# Nanobody design against a DUF2190 family protein

The site on this DUF2190 family protein posed a mixed chemical problem. Its strands offered aliphatic side chains and exposed backbone, while the adjoining loops carried hydroxyl groups and an aspartate. A binder had to cover the nonpolar surface without burying polar groups unpaired.

Target sequence: MPERRITVAKNYVEDGKTIEIVATTSLKSGDLVQVGDMFAVAVTDIAAGSAGTGIAEGVFSIPKLTTEDIAVGKKVYLKDNVVQTDATGSLPYVGVVWAPAANGDETVPVKING

Starting nanobody (VHH): QVQLQESGGGLVQTGGSLRLSCKASGRTDGIFVIAWSRQAPGKQREFVASIEWNNGKPYYSGSVKGRFTVSRDNAKETVYLQMNDLKPEDSAVYYCAALRGNVLQMREDDSAYWGRGTQVTVSS

Folding the sequences together gives this model.
Amino acid sequence: MPERRITVAKNYVEDGKTIEIVATTSLKSGDLVQVGDMFAVAVTDIAAGSAGTGIAEGVFSIPKLTTEDIAVGKKVYLKDNVVQTDATGSLPYVGVVWAPAANGDETVPVKING
Amino acid sequence: QVQLQESGGGLVQTGGSLRLSCKASGRTDGIFVIAWSRQAPGKQREFVASIEWNNGKPYYSGSVKGRFTVSRDNAKETVYLQMNDLKPEDSAVYYCAALRGNVLQMREDDSAYWGRGTQVTVSS
């Protein structure tokens, strides 16, 4: 009988909800970090050179370009440590907006890697 | 693509100093961090120090903080690791890596550009 929900997938490895990361700069809990072409959120404070856990799925409050109104479902991209909807310059894709944010808001809920 | 070349390794006595160099050439746009790591025989590669490419902000592991200094020259094509007060446990092959992100996965071969390494041996 299949256990969790992975019944016959012989190539299953894991749920893919977390990833082990090694910090190359000092990270604080909640920091968005780039892992190749994807993103994770640091679970704890992680000193440079130390290993820790990054959450690779879910909705997180992410710093945004304060001047933008952003609607639910918009794709957002990382520039200068904040997310914005303009991808000009081949900016990294972070995820989709989960709830709206207004001009003047400092953060926006983003479903990362979504 | 970027190419990295380490130099400056050698044999020194405990308490001595060495300066390692990491010369980057080729396409250096898109580099976020240059990181120094090291690997002793039978051990996993470990983080030593890093420097943000564009602003020069350094970071250090706890084991080297206060003894090692990472820096980048004005041409911004060479990163140095000044190693002072060397100890036998600092003996390792030292590698520099150019990273586009601020993290390394534990099994990282393919998200970084690595140099060939330079041997540092600290005698008692």

All structures and changes in binding here were computational predictions, not measurements. Numbering is sequential along each chain and follows no antibody scheme. Residues belong to the binder unless marked as the target's.

In the starting model, framework F47 lay against target T24, A48 and G49, CDR2 met the loop from target T24 to S26, and CDR3 reached the neighbouring strands. Each round was built on the best design so far, the current lead.

## CDR2 and CDR3 around the target's threonine loop

Round 1 made Y59Q+N102L+L104F. Y59 had packed against target T25, S26 and A48, N102 had hydrogen-bonded to target T24, and L104 had paired its backbone with target V22. The variant was predicted to bind less tightly than the current lead. No reliable pose emerged. Losing an aromatic ring and a polar amide may have hurt, but the edits could not be separated.

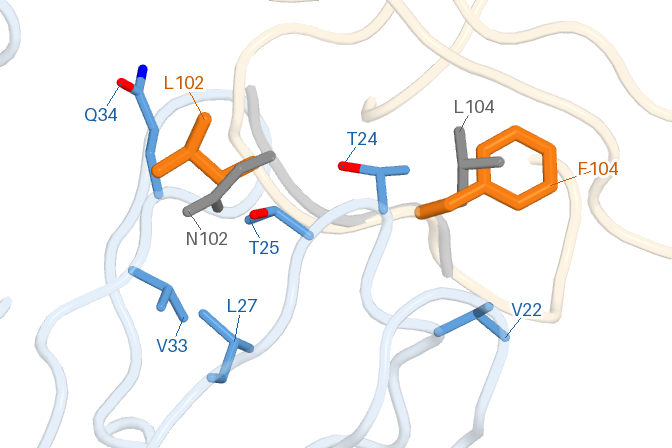
N102L and L104F near target V22, T24 and T25, with old side chains gray, new ones orange and target residues blue. The close-ups each come from a single predicted structure, whose polar contacts are dashed; some don't hold up in repeat predictions, and the text doesn't count them.

Round 2 changed the same residues, with the same contacts at stake, through Y59N+N102D+L104M. The prediction was a large regression from the current lead. The model could not place the binder with confidence. Aspartate may have been costly at 102, since it brings a charge and cannot donate a side-chain hydrogen bond.

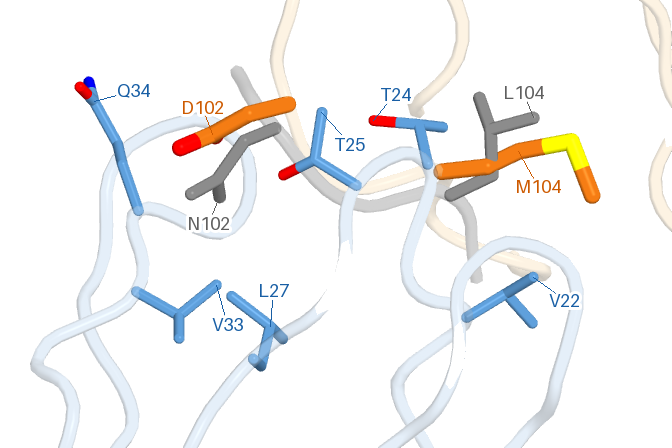
N102D and L104M near target V22, T24 and T25.

Round 3 altered the binder by V33I+E52Q+R100W. Binder V33 and E52 had grazed target T25, and R100 had grazed target Q34 and D37. The modelled grip loosened, and the pose became uncertain. Such faint contacts explained little, although tryptophan removed a positive charge near the target's aspartate.

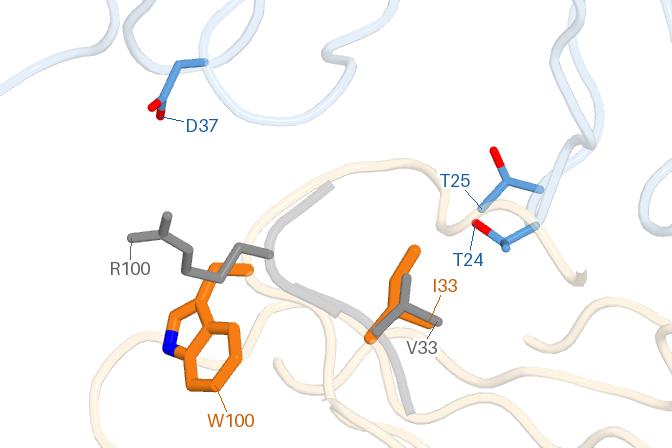
R100W and V33I overlaid on the lead's pose, with target T24, T25 and D37.

Round 4 tried S50L+Y59T+N102Y. S50 and N102 had both hydrogen-bonded to target T24, with Y59 covering the loop beside it. This variant was expected to bind far less tightly than the current lead. It had no dependable pose, perhaps because larger side chains at 50 and 102 crowded the threonine.

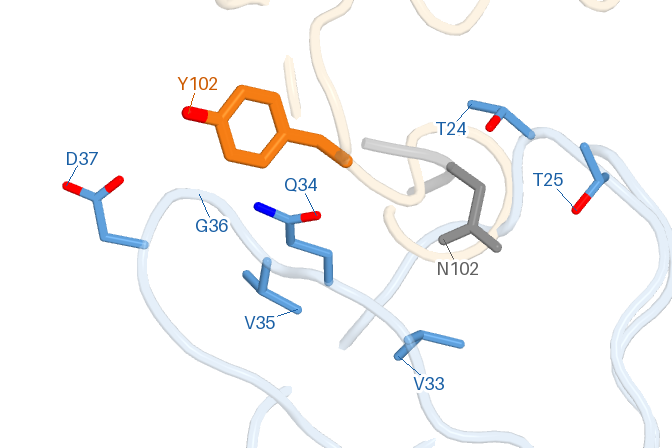
N102Y overlaid on the lead's pose, with target T24, T25 and V33 to D37.

Round 5 made only Y59D, replacing the ring that lay on target T25, S26 and A48. The computed result was a regression, with no trustworthy pose. The likely cost was putting a carboxylate, which prefers to stay hydrated, against an uncharged patch that the ring had covered.

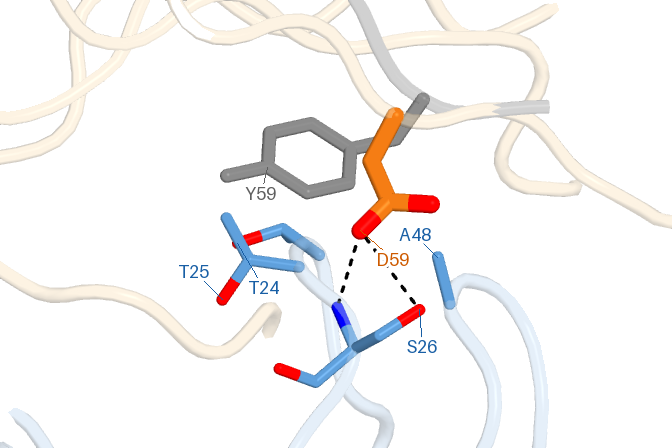
Y59D beside target T24, T25, S26 and A48.

Round 6 introduced E52Q+Y59H+V103W. E52 and Y59 had met the target's threonine loop, and V103 had nestled among target I21, V33 and V35. The predicted grip loosened sharply, and the binder's placement was unresolved. Tryptophan may have been too large for a spot that fitted valine, though it was not tested alone.

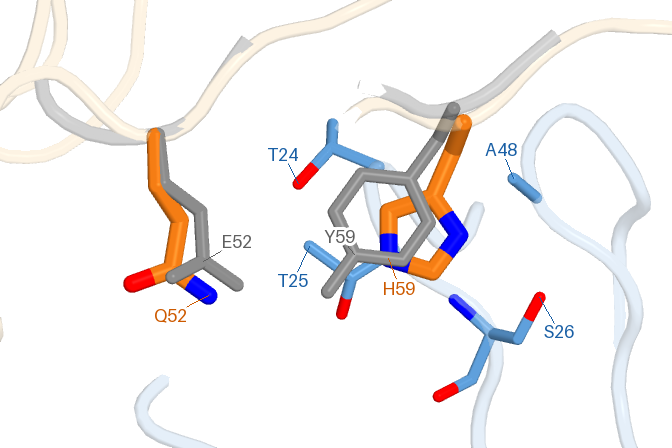
Y59H and E52Q overlaid on the lead's pose, with target T24 to S26 and A48.

Round 7 made N102Q+Q105R+M106L. N102 had bonded to target T24, Q105 had brushed target E20, V22 and V35, and M106 had no stable partner. The variant was predicted to bind about as tightly as the current lead. Q102 kept the bonds to target T24, added a backbone bond to target Q34 and touched target V33. L106 reached target V22, while R105 made no lasting contact. Glutamine seemed an acceptable substitute amide, but the starting design remained the lead.

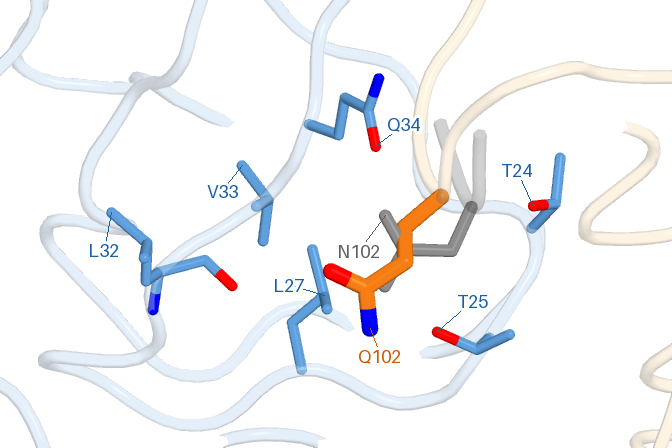
N102Q among target T24, T25, V33 and Q34.

Round 8 tested S50Y alone, at the serine that hydrogen-bonded to the backbone of target T24. The model gave a large regression and no credible pose. Tyrosine also has a hydroxyl, but holds it much farther out on a rigid ring, which probably left the target's loop no room to approach.

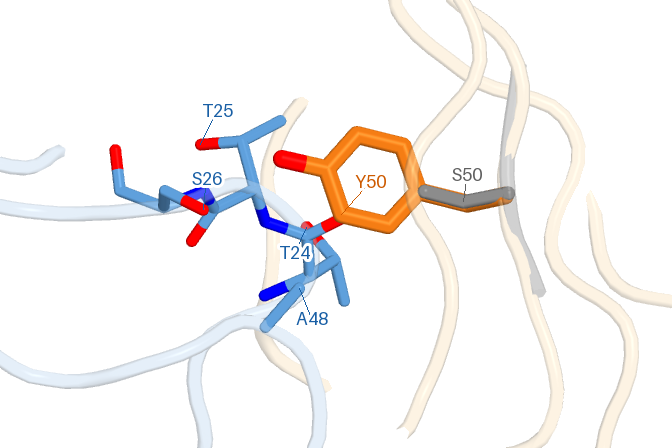
S50Y overlaid on the lead's pose, with target T24 to S26 and A48.

Round 9 applied S50A+G101V+V103A. S50 had bonded to target T24, G101 had skimmed target T24 and Q34, and V103 had packed against target I21, V33 and V35. The computed grip became much looser, and no pose could be trusted. The missing hydroxyl, a stiffer CDR3 or reduced hydrophobic contact could each have contributed.

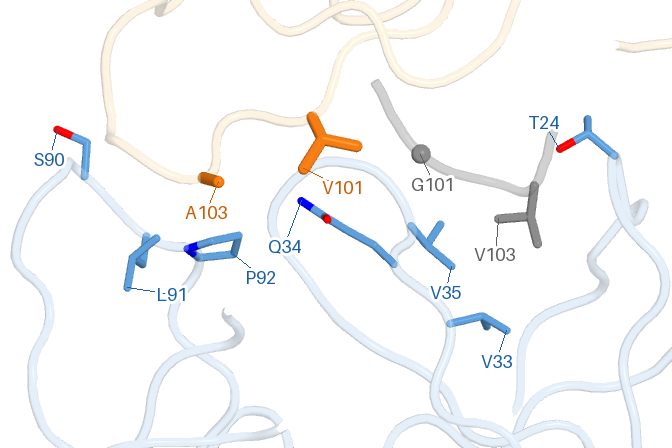
V103A and G101V overlaid on the lead's pose, with target T24 and V33 to V35.

## CDR3 along the target's strand

Round 10 made L104F+Q105V+M106K. L104 had paired with the backbone of target V22, Q105 had only brushed the target, and M106 had no steady contact. The variant was predicted to bind more tightly and became the current lead.

F104 kept the backbone bond and packed against target T24, while V105 reached target I19. K106 paired its backbone with target E20 and lay against target E20 and V22. S50 gained packing on target T24 as L99 lost it. The likely benefit was longer strand pairing with nonpolar cover alongside, which suits valine's taste for extended backbone and lysine's aliphatic stem. No edit could take sole credit, and L104F had also appeared in round 1.

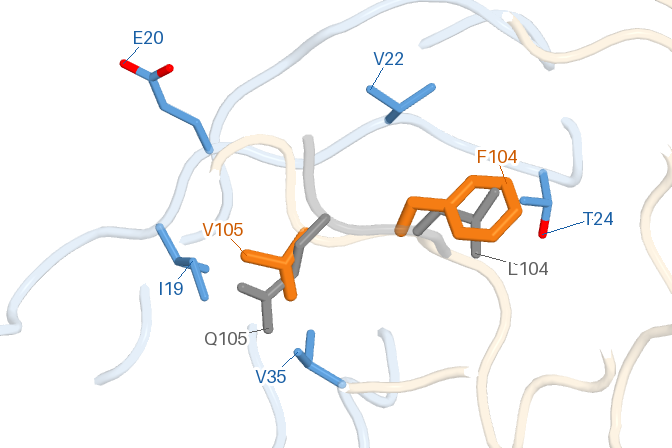
L104F and Q105V along target I19, E20, V22 and T24.

Round 11 tried F32N+R100K+F104L. F32 had grazed target T25, R100 by now formed a salt bridge with target D37, and F104 met target V22 and T24. Predicted binding showed essentially no change, so the lead stayed. K100 kept the salt bridge and touched target G36, and L104 preserved the phenylalanine's contacts. N32 had no steady partner, and N102 lost packing on target T25. The CDR3 substitutions apparently conserved the chemistry that mattered.

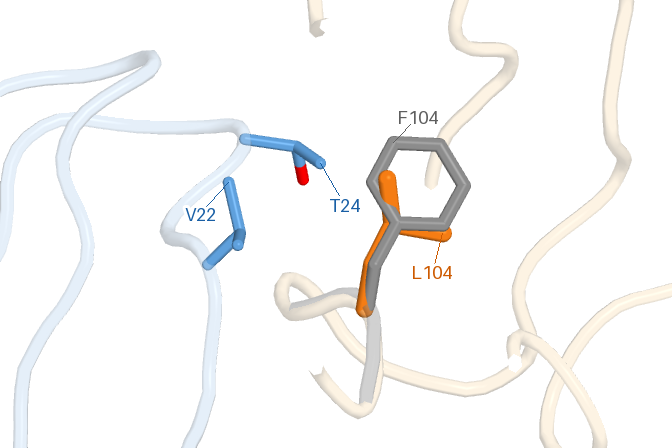
F104L beside target V22 and T24.

Round 12 altered the binder by A35I+Y59A+R107I. A35 had scarcely reached target T24, Y59 had covered target T25, S26 and A48, and R107 had formed a salt bridge with target E14. The modelled grip loosened greatly. I35 packed against target T24, but A59 only skimmed the loop and I107 had no partner. V103 and F104 gained packing on target V22, while S50 lost its packing on target T24 and N102 lost its hold on target T25. The added bulk at 35 may have unseated the loop, though the edits were not separated.

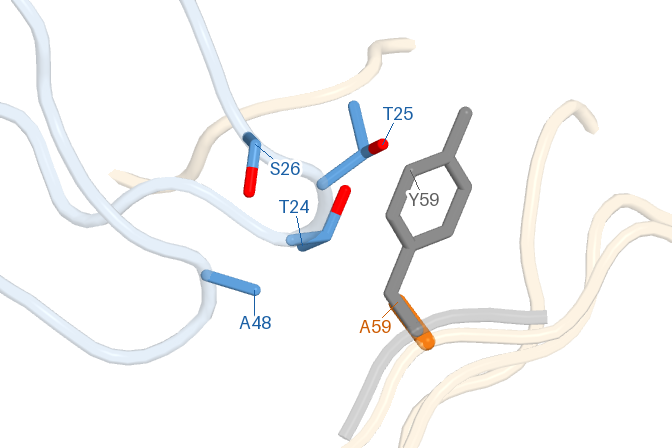
Y59A facing target T24, T25, S26 and A48.

Round 13 made F104M alone, where the ring had rested on target T24 and the backbone had paired with target V22. The variant was expected to bind less tightly than the current lead. Yet M104 kept both contacts and added packing on target V22, and L99 returned to target T24. The contacts did not explain the loss; methionine's flexibility may have made it costlier to hold in place.

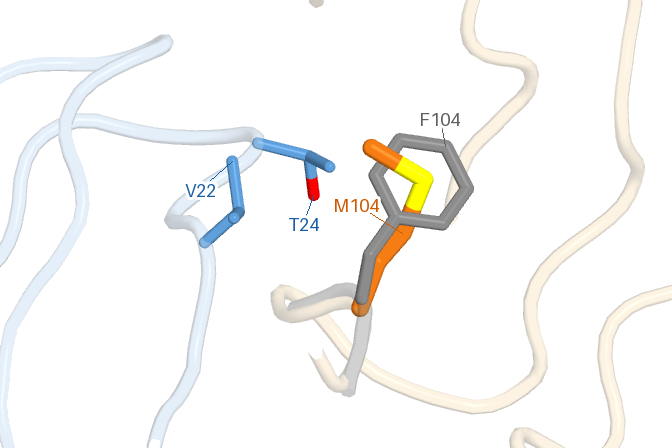
F104M beside target V22 and T24.

Round 14 tried Y59G+F104I+K106I. Y59 had covered the target's loop, while F104 and K106 had paired with target V22 and E20. The prediction was about level with the current lead, which was retained. G59 barely met the loop, but both isoleucines kept the strand pairing and I106 also reached target I21. N102 traded its backbone pairing with target T24 for target Q34 and let go of target T25. R100 gained a backbone bond to target G36, and F32 touched target Q34. This rearrangement may have offset the missing tyrosine, which was evidently dispensable in this setting.

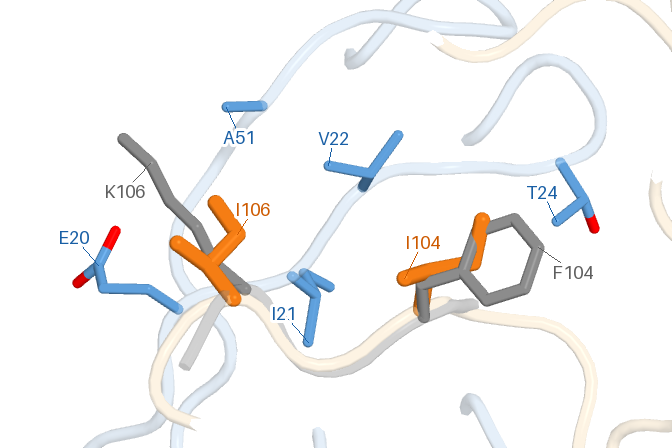
K106I and F104I along target E20 to V22, T24 and A51.

## The CDR3 flanks and the rim of the site

Round 15 reversed a charge with R107E, at the arginine that had formed a salt bridge with target E14. The predicted grip tightened, and the variant became the current lead. E107 made no steady target contact, and Y59 lost its packing on target A48, so the contacts did not account for the gain. Exposed salt bridges often contribute little, and the edit may have acted through CDR3's own conformation.

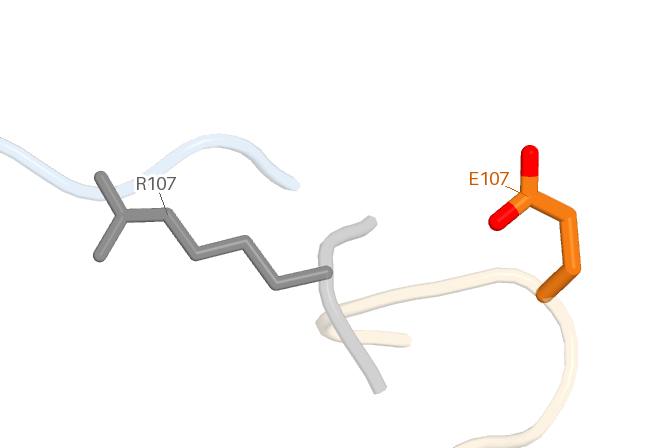
R107E with the old binder overlaid on the new pose and no target residue near enough to draw.

Round 16 made Y59F+R100L+N102W. Y59 had packed against target T25 and S26, R100 had paired with target D37, and N102 had hydrogen-bonded to target T24 and T25. The variant was predicted to bind far less tightly than the current lead, and its pose was unreliable. Replacing a hydroxyl, a charge and an amide with largely nonpolar groups probably left the target's polar loops poorly matched.

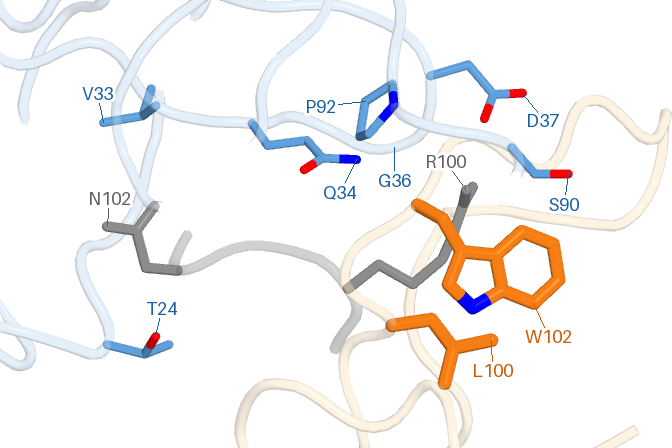
N102W and R100L overlaid on the lead's pose, with target T24, Q34, G36 and D37.

Round 17 made only S111D, at a serine with no steady target contact. The computed outcome was a regression. D111 touched target G36, and Y59 regained target A48. The new carboxylate lay near target D37, so repulsion may have outweighed the added packing.

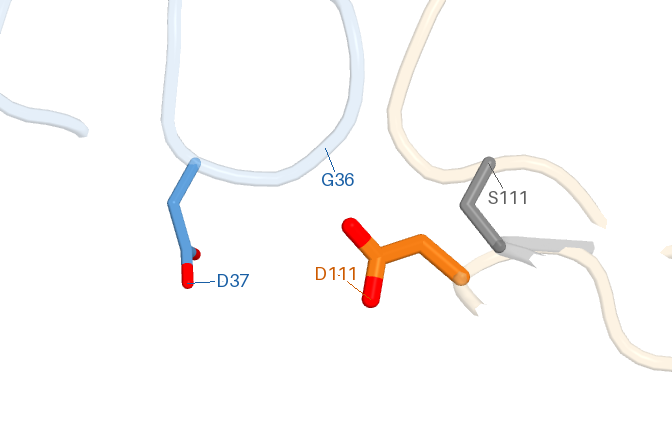
S111D beside target G36 and D37.

Round 18 applied F104M+V105L+E107G. F104 had met target V22 and T24, V105 had packed against target I19, and E107 had no stable partner. The modelled grip loosened. M104 added packing on target V22, L105 and V103 reached target V35, and L99 touched target T24. Extra packing again failed to help. F104M was a plausible cause given round 13, and glycine may have made the loop floppier.

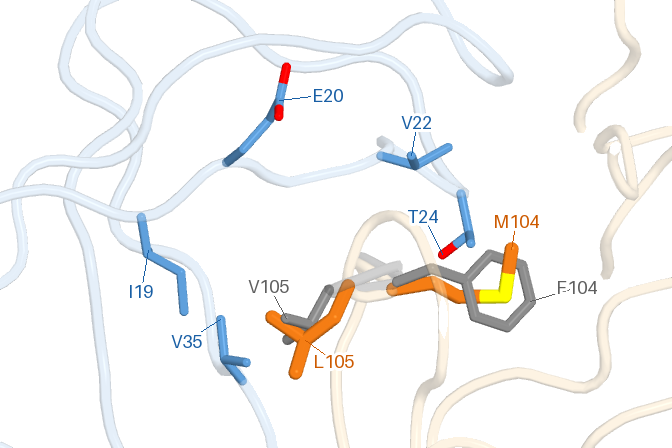
F104M and V105L along target I19, V22, T24 and V35.

Round 19 made G30I+F32N+E108R, all at residues without steady target contacts. The variant was predicted to bind more tightly and became the current lead. None of the new side chains engaged the target, but Y59 recovered target A48 and F104 gained packing on target V22. The effect was presumably indirect, through loop shape or charge, and could not be assigned to one edit.

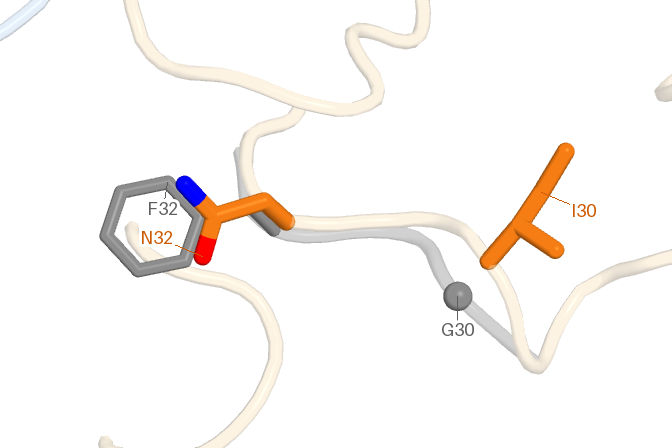
F32N and G30I, with no target residue near enough to draw.

## The complete interface

The best design overall came from round 19 and carried G30I+F32N+L104F+Q105V+M106K+R107E+E108R. It was predicted to bind far more tightly than the starting nanobody, although confidence in its modelled interface was only moderate.

Final sequence: QVQLQESGGGLVQTGGSLRLSCKASGRTDIINVIAWSRQAPGKQREFVASIEWNNGKPYYSGSVKGRFTVSRDNAKETVYLQMNDLKPEDSAVYYCAALRGNVFVKERDDSAYWGRGTQVTVSS

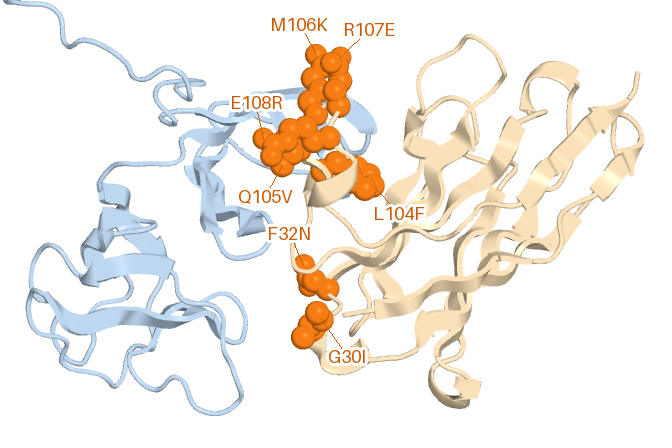
The whole final complex, with the target pale blue, the binder pale orange and side chains that differ from the start as orange spheres.

## What this target wants from a binder

The predictions favored a CDR3 that ran along the target's strand, with the backbones of 102, 104 and 106 bonded to target T24, V22 and E20. Valines at 103 and 105 covered target I21, V33 and I19. Phenylalanine suited 104, where leucine and isoleucine were tolerated in combinations. Position 106 accepted lysine or a branched aliphatic side chain.

Around target T24, which F47 and L99 also covered, the predictions favored a small serine at 50 and an amide at 102. Tyrosine at 59 was the safest choice, though not indispensable. Arginine or lysine at 100 matched target D37. Glutamate was preferred to arginine at 107, for reasons the contacts did not reveal.

The clearest things to avoid were tyrosine at 50, aspartate at 59 or 111, and methionine at 104, each of which weakened predicted binding on its own. Large aromatics at 102 or 103 were also suspect, but were only tried alongside other edits.